# Side-chain swaps in a minibinder against a CopC domain-containing protein

The target is a bacterial CopC domain-containing protein.

Target sequence: MKRVILSLLLIVAASSATLEGHAFLERAEPAVGSAVQQSPRQVGIWFSEEIEPALSTIQIFDASGKEVDKHDVHLDRSNHALLRISLQPLQVGTYKVVWRVGSIDTHVTKGSFTFRVVR

Starting minibinder sequence: SAAALVDLSEKLLGEFQKAFREMKKAGGSAEEFKVLYEVVSSVMQAVQENAEEEPRFGKLYSQLFKLTMQVKKKAKKLEREEAAQ

Predicted starting complex, target first:
């Protein structure tokens, strides 16, 4: 086993291994790093686990750092692994989506991505 | 730096894919695949938290996610089989 993998396995082996807890971003709409030609009305993020909305936030910023979402983050009615948030009408530009989510068993994950609105 | 993290993580992805294949051939236990899951998911979380500005981020993350879910699925299958014995 290569030294790097062995070192990582030794760190993990000091704790109980588990398959549950962390909600990882599976995909997003707008897609991670994509360019879209129309102003999207919302951002949707699909996670690998069901989400606790009370532990979760999504914020969207334009290139100047102005928040452009409507602060209405919520679960999809039929898919509790899907978080949605509404957007104000967007101008052409680059937008940063910053997210922080808690899974049902209270593990928190966070990340960010960009998308662009183009002519 | 985000570039250094992406470089390391791309190298690690190759090693994790190889380890997964070899562990499947060797008939690894559920616990062994759970350890691999924890290691792969830790790298994926680090990339997710720290490397969003990298041009290679989207592709790297998609590959890590796919592997993480494959390892999880294998570990869950083995857990069920071991519990049924």
């Amino acid at each position: 086993m290569k030294r790097v993998i062995l070192s990582l396995l030794l760190i993990v082996a000091a704790s109980s291994a588990t398959l549950e807890g962390h909600a990882f971003l599976e995909r997003a709409e707008p897609a991670v790093g994509s360019a879209v030609q129309q102003s999207p009305r919302q951002v949707g993020i699909w996670f690998s686990e069901e989400i606790e909305p009370a532990l979760s936030t999504i914020q969207i910023f334009d290139a100047s750092g102005k928040e452009v979402d409507k602060h209405d983050v919520h679960l999809d009615r039929s898919n509790h692994a899907l978080l949605r948030i509404s957007l104000q009408p967007l101008q052409v530009g680059t937008y940063k989506v910053v997210w922080r989510v808690g899974s049902i068993d209270t593990h928190v994950t966070k990340g960010s991505f960009t998308f662009r609105v183009v002519r | 730096s985000a570039a250094a993290l992406v470089d390391l993580s791309e190298k690690l992805l190759g090693e994790f894919q190889k380890a997964f294949r070899e562990m499947k051939k060797a008939g690894g236990s559920a616990e062994e695949f759970k350890v691999l899951y924890e290691v792969v998911s830790s790298v994926m979380q680090a990339v997710q938290e720290n490397a969003e500005e990298e041009p290679r981020f989207g592709k790297l993350y998609s590959q890590l996610f796919k592997l993480t879910m494959q390892v999880k699925k294998k570990a869950k299958k083995l857990e069920r089989e071991e519990a049924a014995q």

All structures and outcomes here are computed predictions, and none has been tested by experiment.

## Y61N

How is predicted binding affected by Y61N? Positively, and by a large margin.

In the binder's third helix, Tyr61 rests against target Leu25 and hydrogen-bonds to its backbone. Asn61 gives up the packing but keeps the bond. Elsewhere, binder Gln48 gains contact with target Leu25 and a backbone-to-backbone hydrogen bond with target Ser112, while binder Glu52 settles against target Lys96. The shorter side chain probably lets the surfaces fit more closely. This becomes the best design so far.

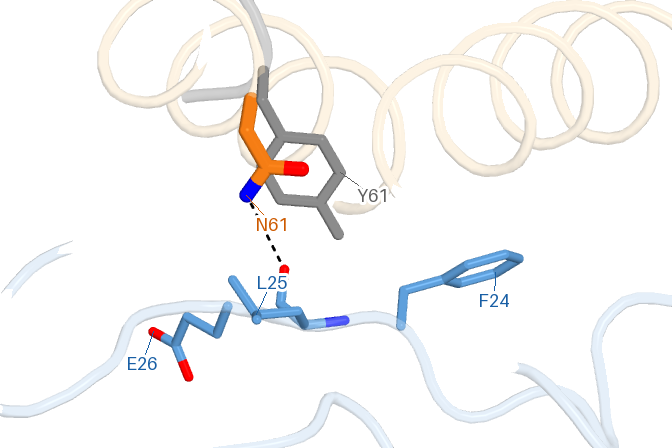
Y61N beside target Phe24, Leu25 and Glu26, with the old side chain gray, the new one orange and target residues blue. These views use one predicted model apiece and draw its polar contacts as dashes; the text follows the consensus of the predictions, so the two can differ.

## V35A

If V35A were made, would you expect a stronger or weaker binder? Neither; the prediction is comparable to the best design so far.

Val35, in the binder's second helix, leans on target Ala13, which the smaller alanine only grazes. That hydrophobic contact seems to contribute little. Val35 stays.

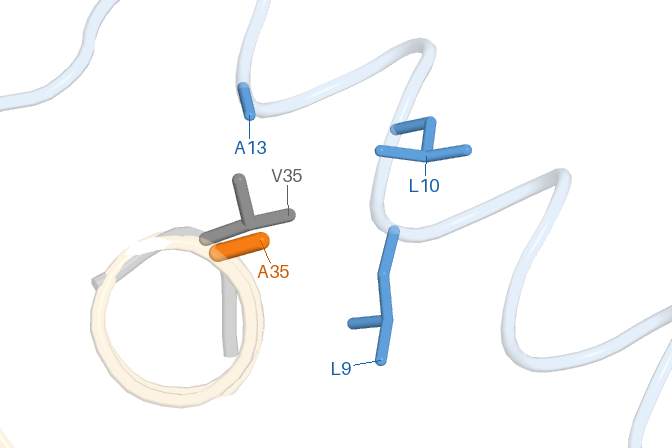
V35A with target Leu9, Leu10 and Ala13.

## E38A

Weaker or stronger: the binder with E38A? Stronger, by prediction.

Glu38 in the binder's second helix lies against target Ala17 and hydrogen-bonds to the backbone of target Thr18. Ala38 loses that bond and only brushes target Val12 and Ala17. Holding a charge near these nonpolar residues may cost more than the bond repays, and alanine also favors a helix. The swap is carried forward.

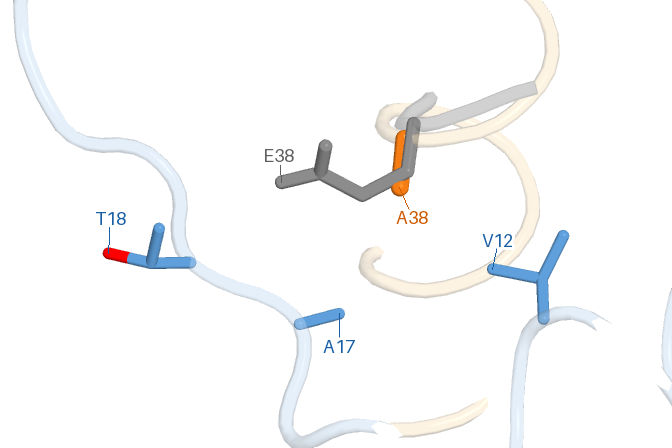
E38A with target Val12, Ala17 and Thr18.

## M44L

What is the predicted binding outcome of M44L? An improvement.

Met44 and its replacement both sit against target Phe24 from the binder's second helix, so the contacts alone do not explain the gain. Leucine is less flexible than methionine and may lose less freedom on meeting the aromatic ring. The best design so far now carries Y61N+E38A+M44L.

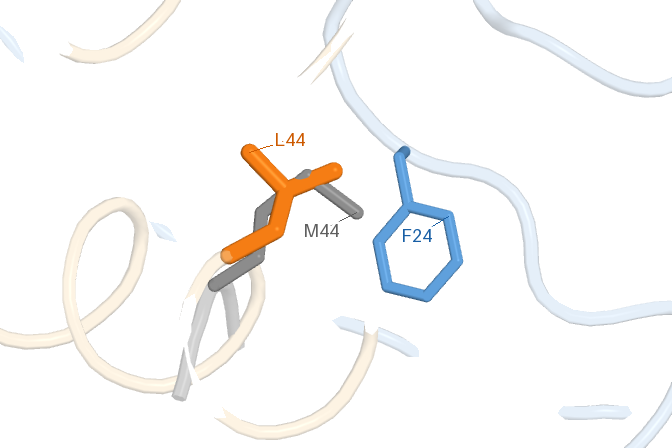
M44L beside target Phe24.

## N61Q

Is N61Q predicted to be affinity-enhancing, affinity-reducing or neutral? Affinity-reducing, and sharply so.

Binder Gln61 bonds to the backbone of target Leu25 just as Asn61 does. The losses lie elsewhere: binder Glu52 gives up its hydrogen bond and packing with target Ser112, and binder Phe57 parts from target Phe113. Making the same bond with a longer side chain probably displaces the neighboring interface, which would also fit the poorer result with tyrosine. Asn61 stays.

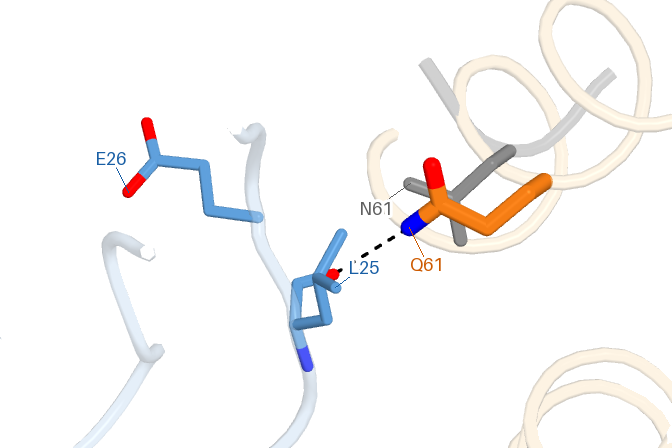
N61Q with target Leu25 and Glu26.

## E52F

How is modelled binding affected by E52F? It isn't, really.

Glu52, in the loop between the binder's second and third helices, forms a salt bridge with target Lys96 and a hydrogen bond with target Ser112. Phenylalanine still lies against both residues but can make neither bond. This suggests that the glutamate's polar interactions bring little net benefit. The swap is not kept.

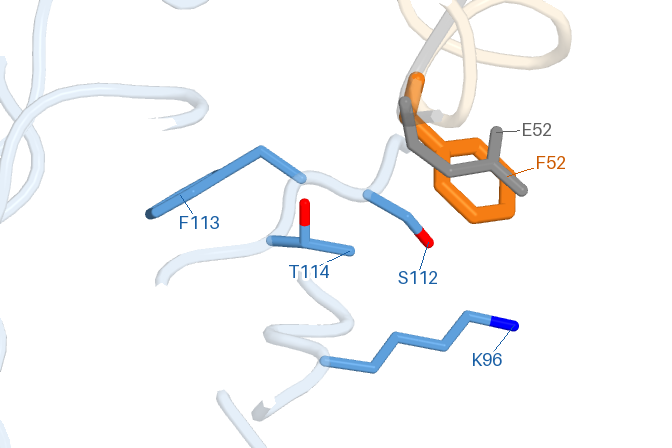
E52F with target Lys96, Ser112, Phe113 and Thr114.

## V35A on Y61N+E38A+M44L

If V35A were made at this step, would you expect a stronger or weaker binder? Neither; predicted binding is comparable to before.

Binder Val35 now meets target Val12, whereas Ala35 has no lasting contact with the target. Trimming the side chain makes little difference in either background, so the position appears peripheral. Valine is retained.

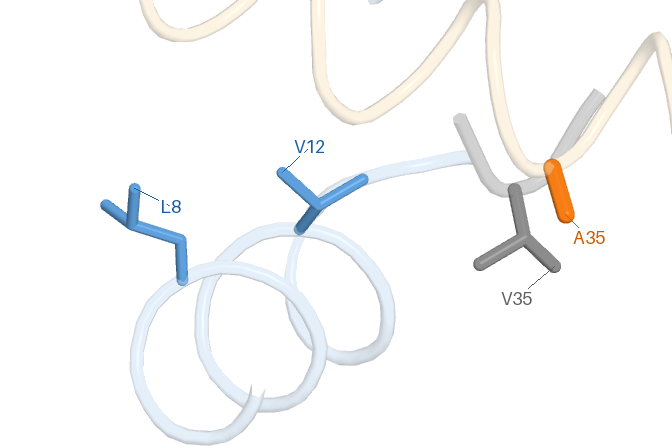
V35A with target Leu8 and Val12.

## E52G

Weaker or stronger: the binder with E52G? It is predicted to be stronger.

Glycine sheds the bonds that binder Glu52 makes with target Lys96 and Ser112, and only skims target Ser112, Phe113 and Thr114. Its neighbor, binder Glu53, takes over the salt bridge to Lys96 and comes to rest against Thr114. Since phenylalanine also removes the charge and brings no gain, the likely benefit is glycine's small size or backbone freedom, which could let the loop rearrange. E52G joins the best design so far.

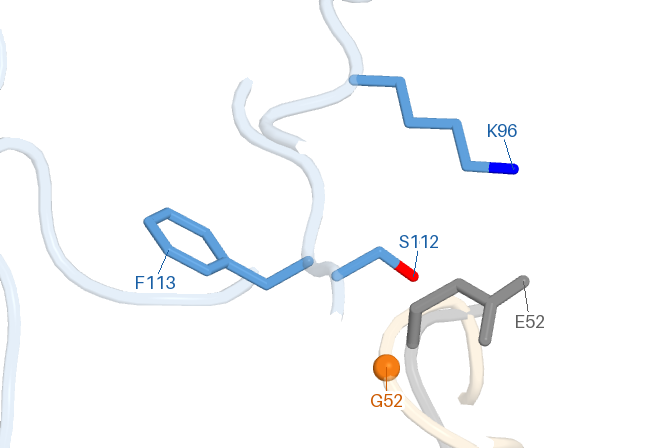
E52G with target Lys96, Ser112 and Phe113.

## K18E

What is the computed binding outcome of K18E? No meaningful shift.

Neither lysine nor glutamate at this position in the binder's first helix keeps in contact with the target. Reversing the charge presumably matters little because it has no steady partner across the interface. Lys18 stays.

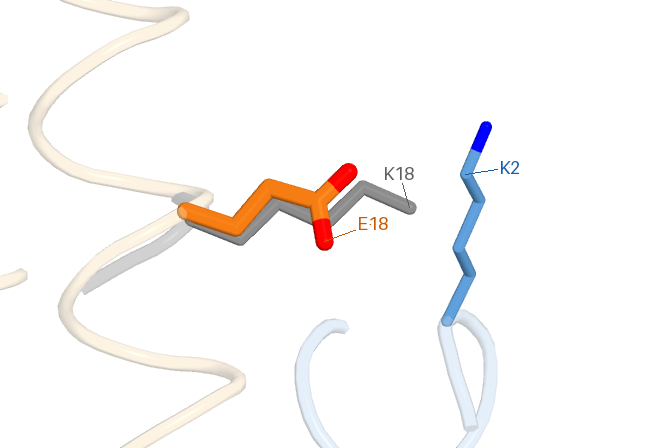
K18E with target Lys2.

## V35I

Would you class V35I as affinity-enhancing, affinity-reducing or neutral? Neutral, according to the prediction.

In the best design so far, binder Val35 touches target Leu9. The larger isoleucine makes only glancing contact with target Val12. Alanine, valine and isoleucine all fare alike here, suggesting that there is no snug pocket to fill. The swap is set aside.

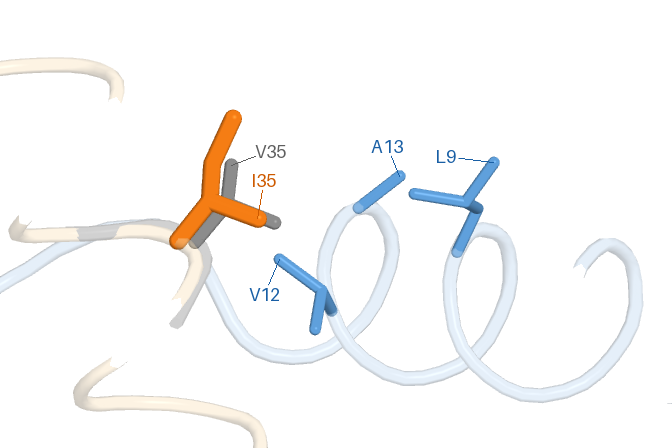
V35I with target Leu9, Val12 and Ala13.

## E79H

How is predicted binding affected by E79H? Hardly at all.

Glu79, late in the binder's third helix, just reaches target Leu19, and histidine makes no persistent contact. Farther away, binder Val35 separates from target Leu9, and binder Val39 from target Leu9 and Val12. That these contacts can go without a clear penalty suggests they carry little weight. Glu79 remains.

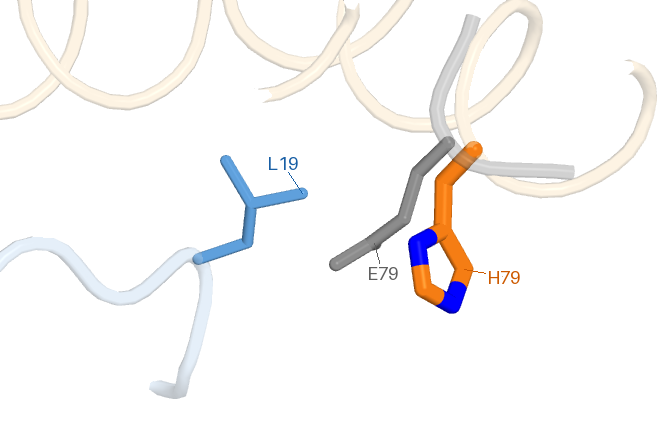
E79H with target Leu19.

## V39I

If V39I were made, would you expect a stronger or weaker binder? Neither; it is modelled as comparable to before.

Val39 in the binder's second helix nestles against target Leu9 and Val12, but Ile39 holds on to neither. Binder Val35 also leaves Leu9, and the salt bridge between binder Lys76 and target Glu20 disappears. These interactions appear dispensable, but nothing is gained, so Val39 stays.

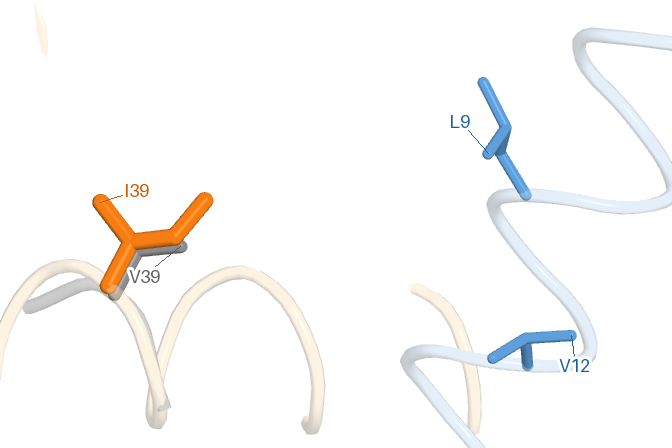
V39I with target Leu9 and Val12.

## F65L

Weaker or stronger: the binder with F65L? Far weaker, by prediction.

From the binder's third helix, Phe65 spans target Phe24, Leu25, Glu26 and Ser48. Leucine reaches only Phe24 and Glu26. Binder Gln48 also loses its backbone bond to target Ser112, binder Phe57 leaves target Phe113, and binder Lys76 loses its salt bridge to target Glu20. Being hydrophobic is apparently not enough: the broad, flat ring may seat the helix in a way that supports distant contacts. Phe65 is kept.

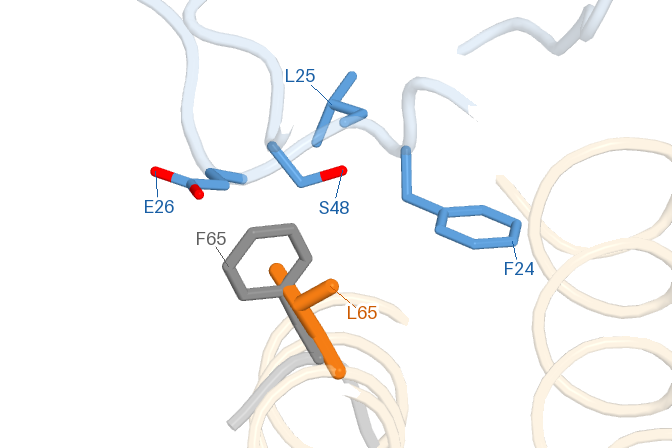
F65L with target Phe24, Leu25, Glu26 and Ser48.

## Q45T

What is the predicted binding outcome of Q45T? No appreciable change.

Gln45 in the binder's second helix lightly touches target Phe24 and Thr109. Threonine keeps only the faint contact with Phe24, and binder Val39 slips off target Leu9. Although it sits next to binder Leu44, this side chain seems to do little at the interface. The best design so far is unchanged.

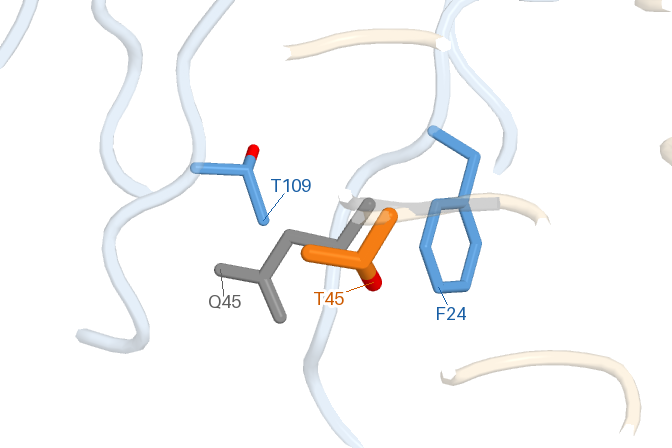
Q45T with target Phe24 and Thr109.

## Q48Y

Is Q48Y expected to be affinity-enhancing, affinity-reducing or neutral? Strongly affinity-reducing, in the prediction.

Gln48 in the binder's second helix fits against target Phe24, Leu25 and Trp99, and hydrogen-bonds to the Leu25 backbone. Tyrosine keeps that packing and the backbone-to-backbone bond with target Ser112. It even adds contact with target Lys110, while binder Thr68 reaches Phe24. The bond to Leu25, however, is gone. The extra packing probably cannot make up for leaving a backbone polar group without its partner, though the ring's bulk may also contribute. Gln48 stays.

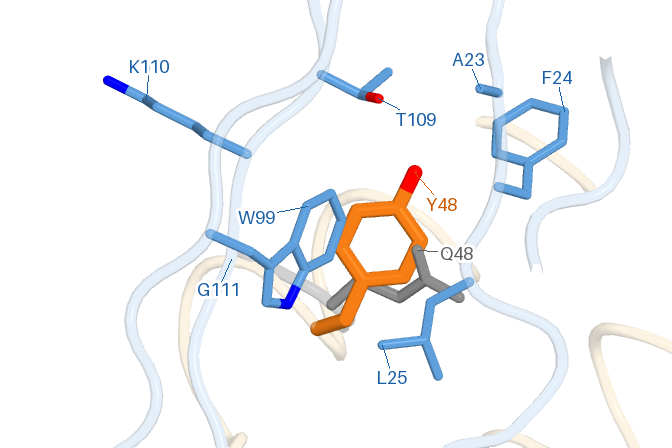
Q48Y among target residues including Phe24, Leu25, Trp99 and Lys110.

## F65G

How is computed binding affected by F65G? Negatively, and severely.

With no side chain, binder Gly65 loses the ring's hold on target Phe24, Leu25, Glu26 and Ser48. As with leucine, the backbone bond from binder Gln48 to target Ser112 breaks, and binder Phe57 leaves target Phe113. Binder Met69 also parts from target Ser48. Glycine may destabilize the helix too, but the losses shared with leucine point to the missing ring. The swap is dropped.

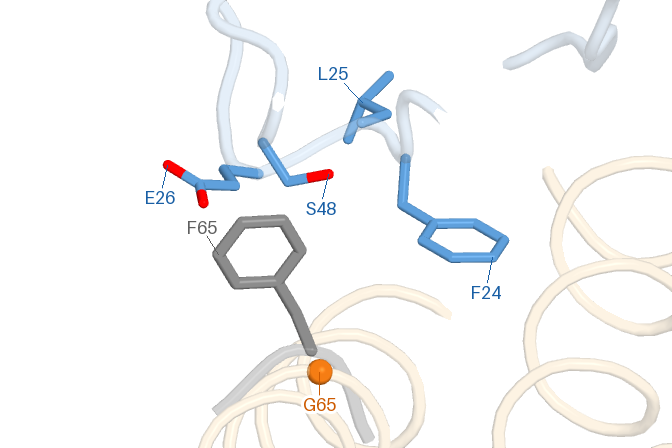
F65G with target Phe24, Leu25, Glu26 and Ser48.

## K34R

If K34R were made, would you expect a stronger or weaker binder? Neither; the prediction is much as before.

Lys34 in the binder's second helix lies along target Ala17 and Leu19. Arginine keeps the positive charge and the Leu19 contact but loses Ala17, while binder Val35 moves off target Leu9. Either long side chain seems adequate beside Leu19. Lys34 is retained.

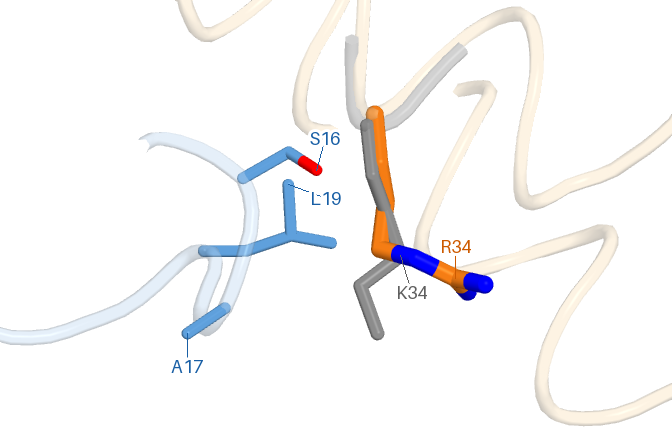
K34R with target Ser16, Ala17 and Leu19.

## Y61N+E38A+M44L+E52G

The best design overall carries these four swaps. It is predicted to bind far better than the starting design, and its interface is modelled with confidence.

Final sequence: SAAALVDLSEKLLGEFQKAFREMKKAGGSAEEFKVLYAVVSSVLQAVQENAGEEPRFGKLNSQLFKLTMQVKKKAKKLEREEAAQ

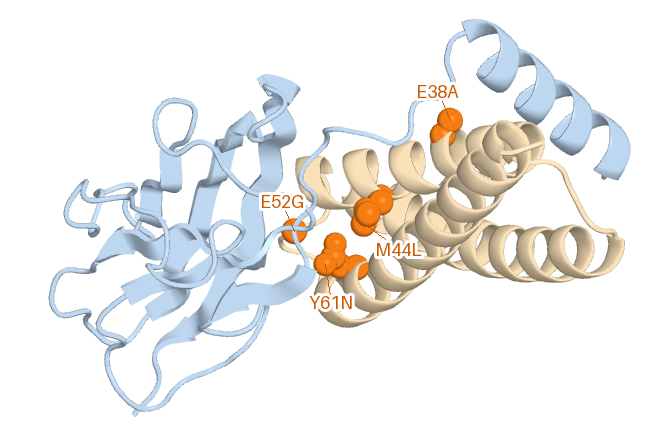
The whole final complex, with the target pale blue, the binder pale orange and the side chains that differ from the start as orange spheres.

## What this target wants from a binder

The predictions favor a binder whose second and third helices fit closely around target Phe24 and Leu25. Binder Gln48 and Asn61 both offer amides to the Leu25 backbone, and their shape matters: tyrosine at either position, or glutamine at 61, fares far worse. Beside them, the predictions favor an aromatic ring at binder position 65, where leucine and glycine are both costly, and leucine over methionine at 44.

Toward the edges, small residues are favored at two binder positions. Alanine does better than glutamate at 38, near target Val12. Glycine does better than glutamate at loop position 52, with binder Glu53 then pairing with target Lys96, whereas phenylalanine brings no gain. The swaps tried at binder positions 18, 34, 35, 39, 45 and 79 make little difference.

For predicted affinity, the changes to avoid are lengthening binder Asn61, removing the ring of binder Phe65, and trading the side-chain hydrogen bond of binder Gln48 for more bulk.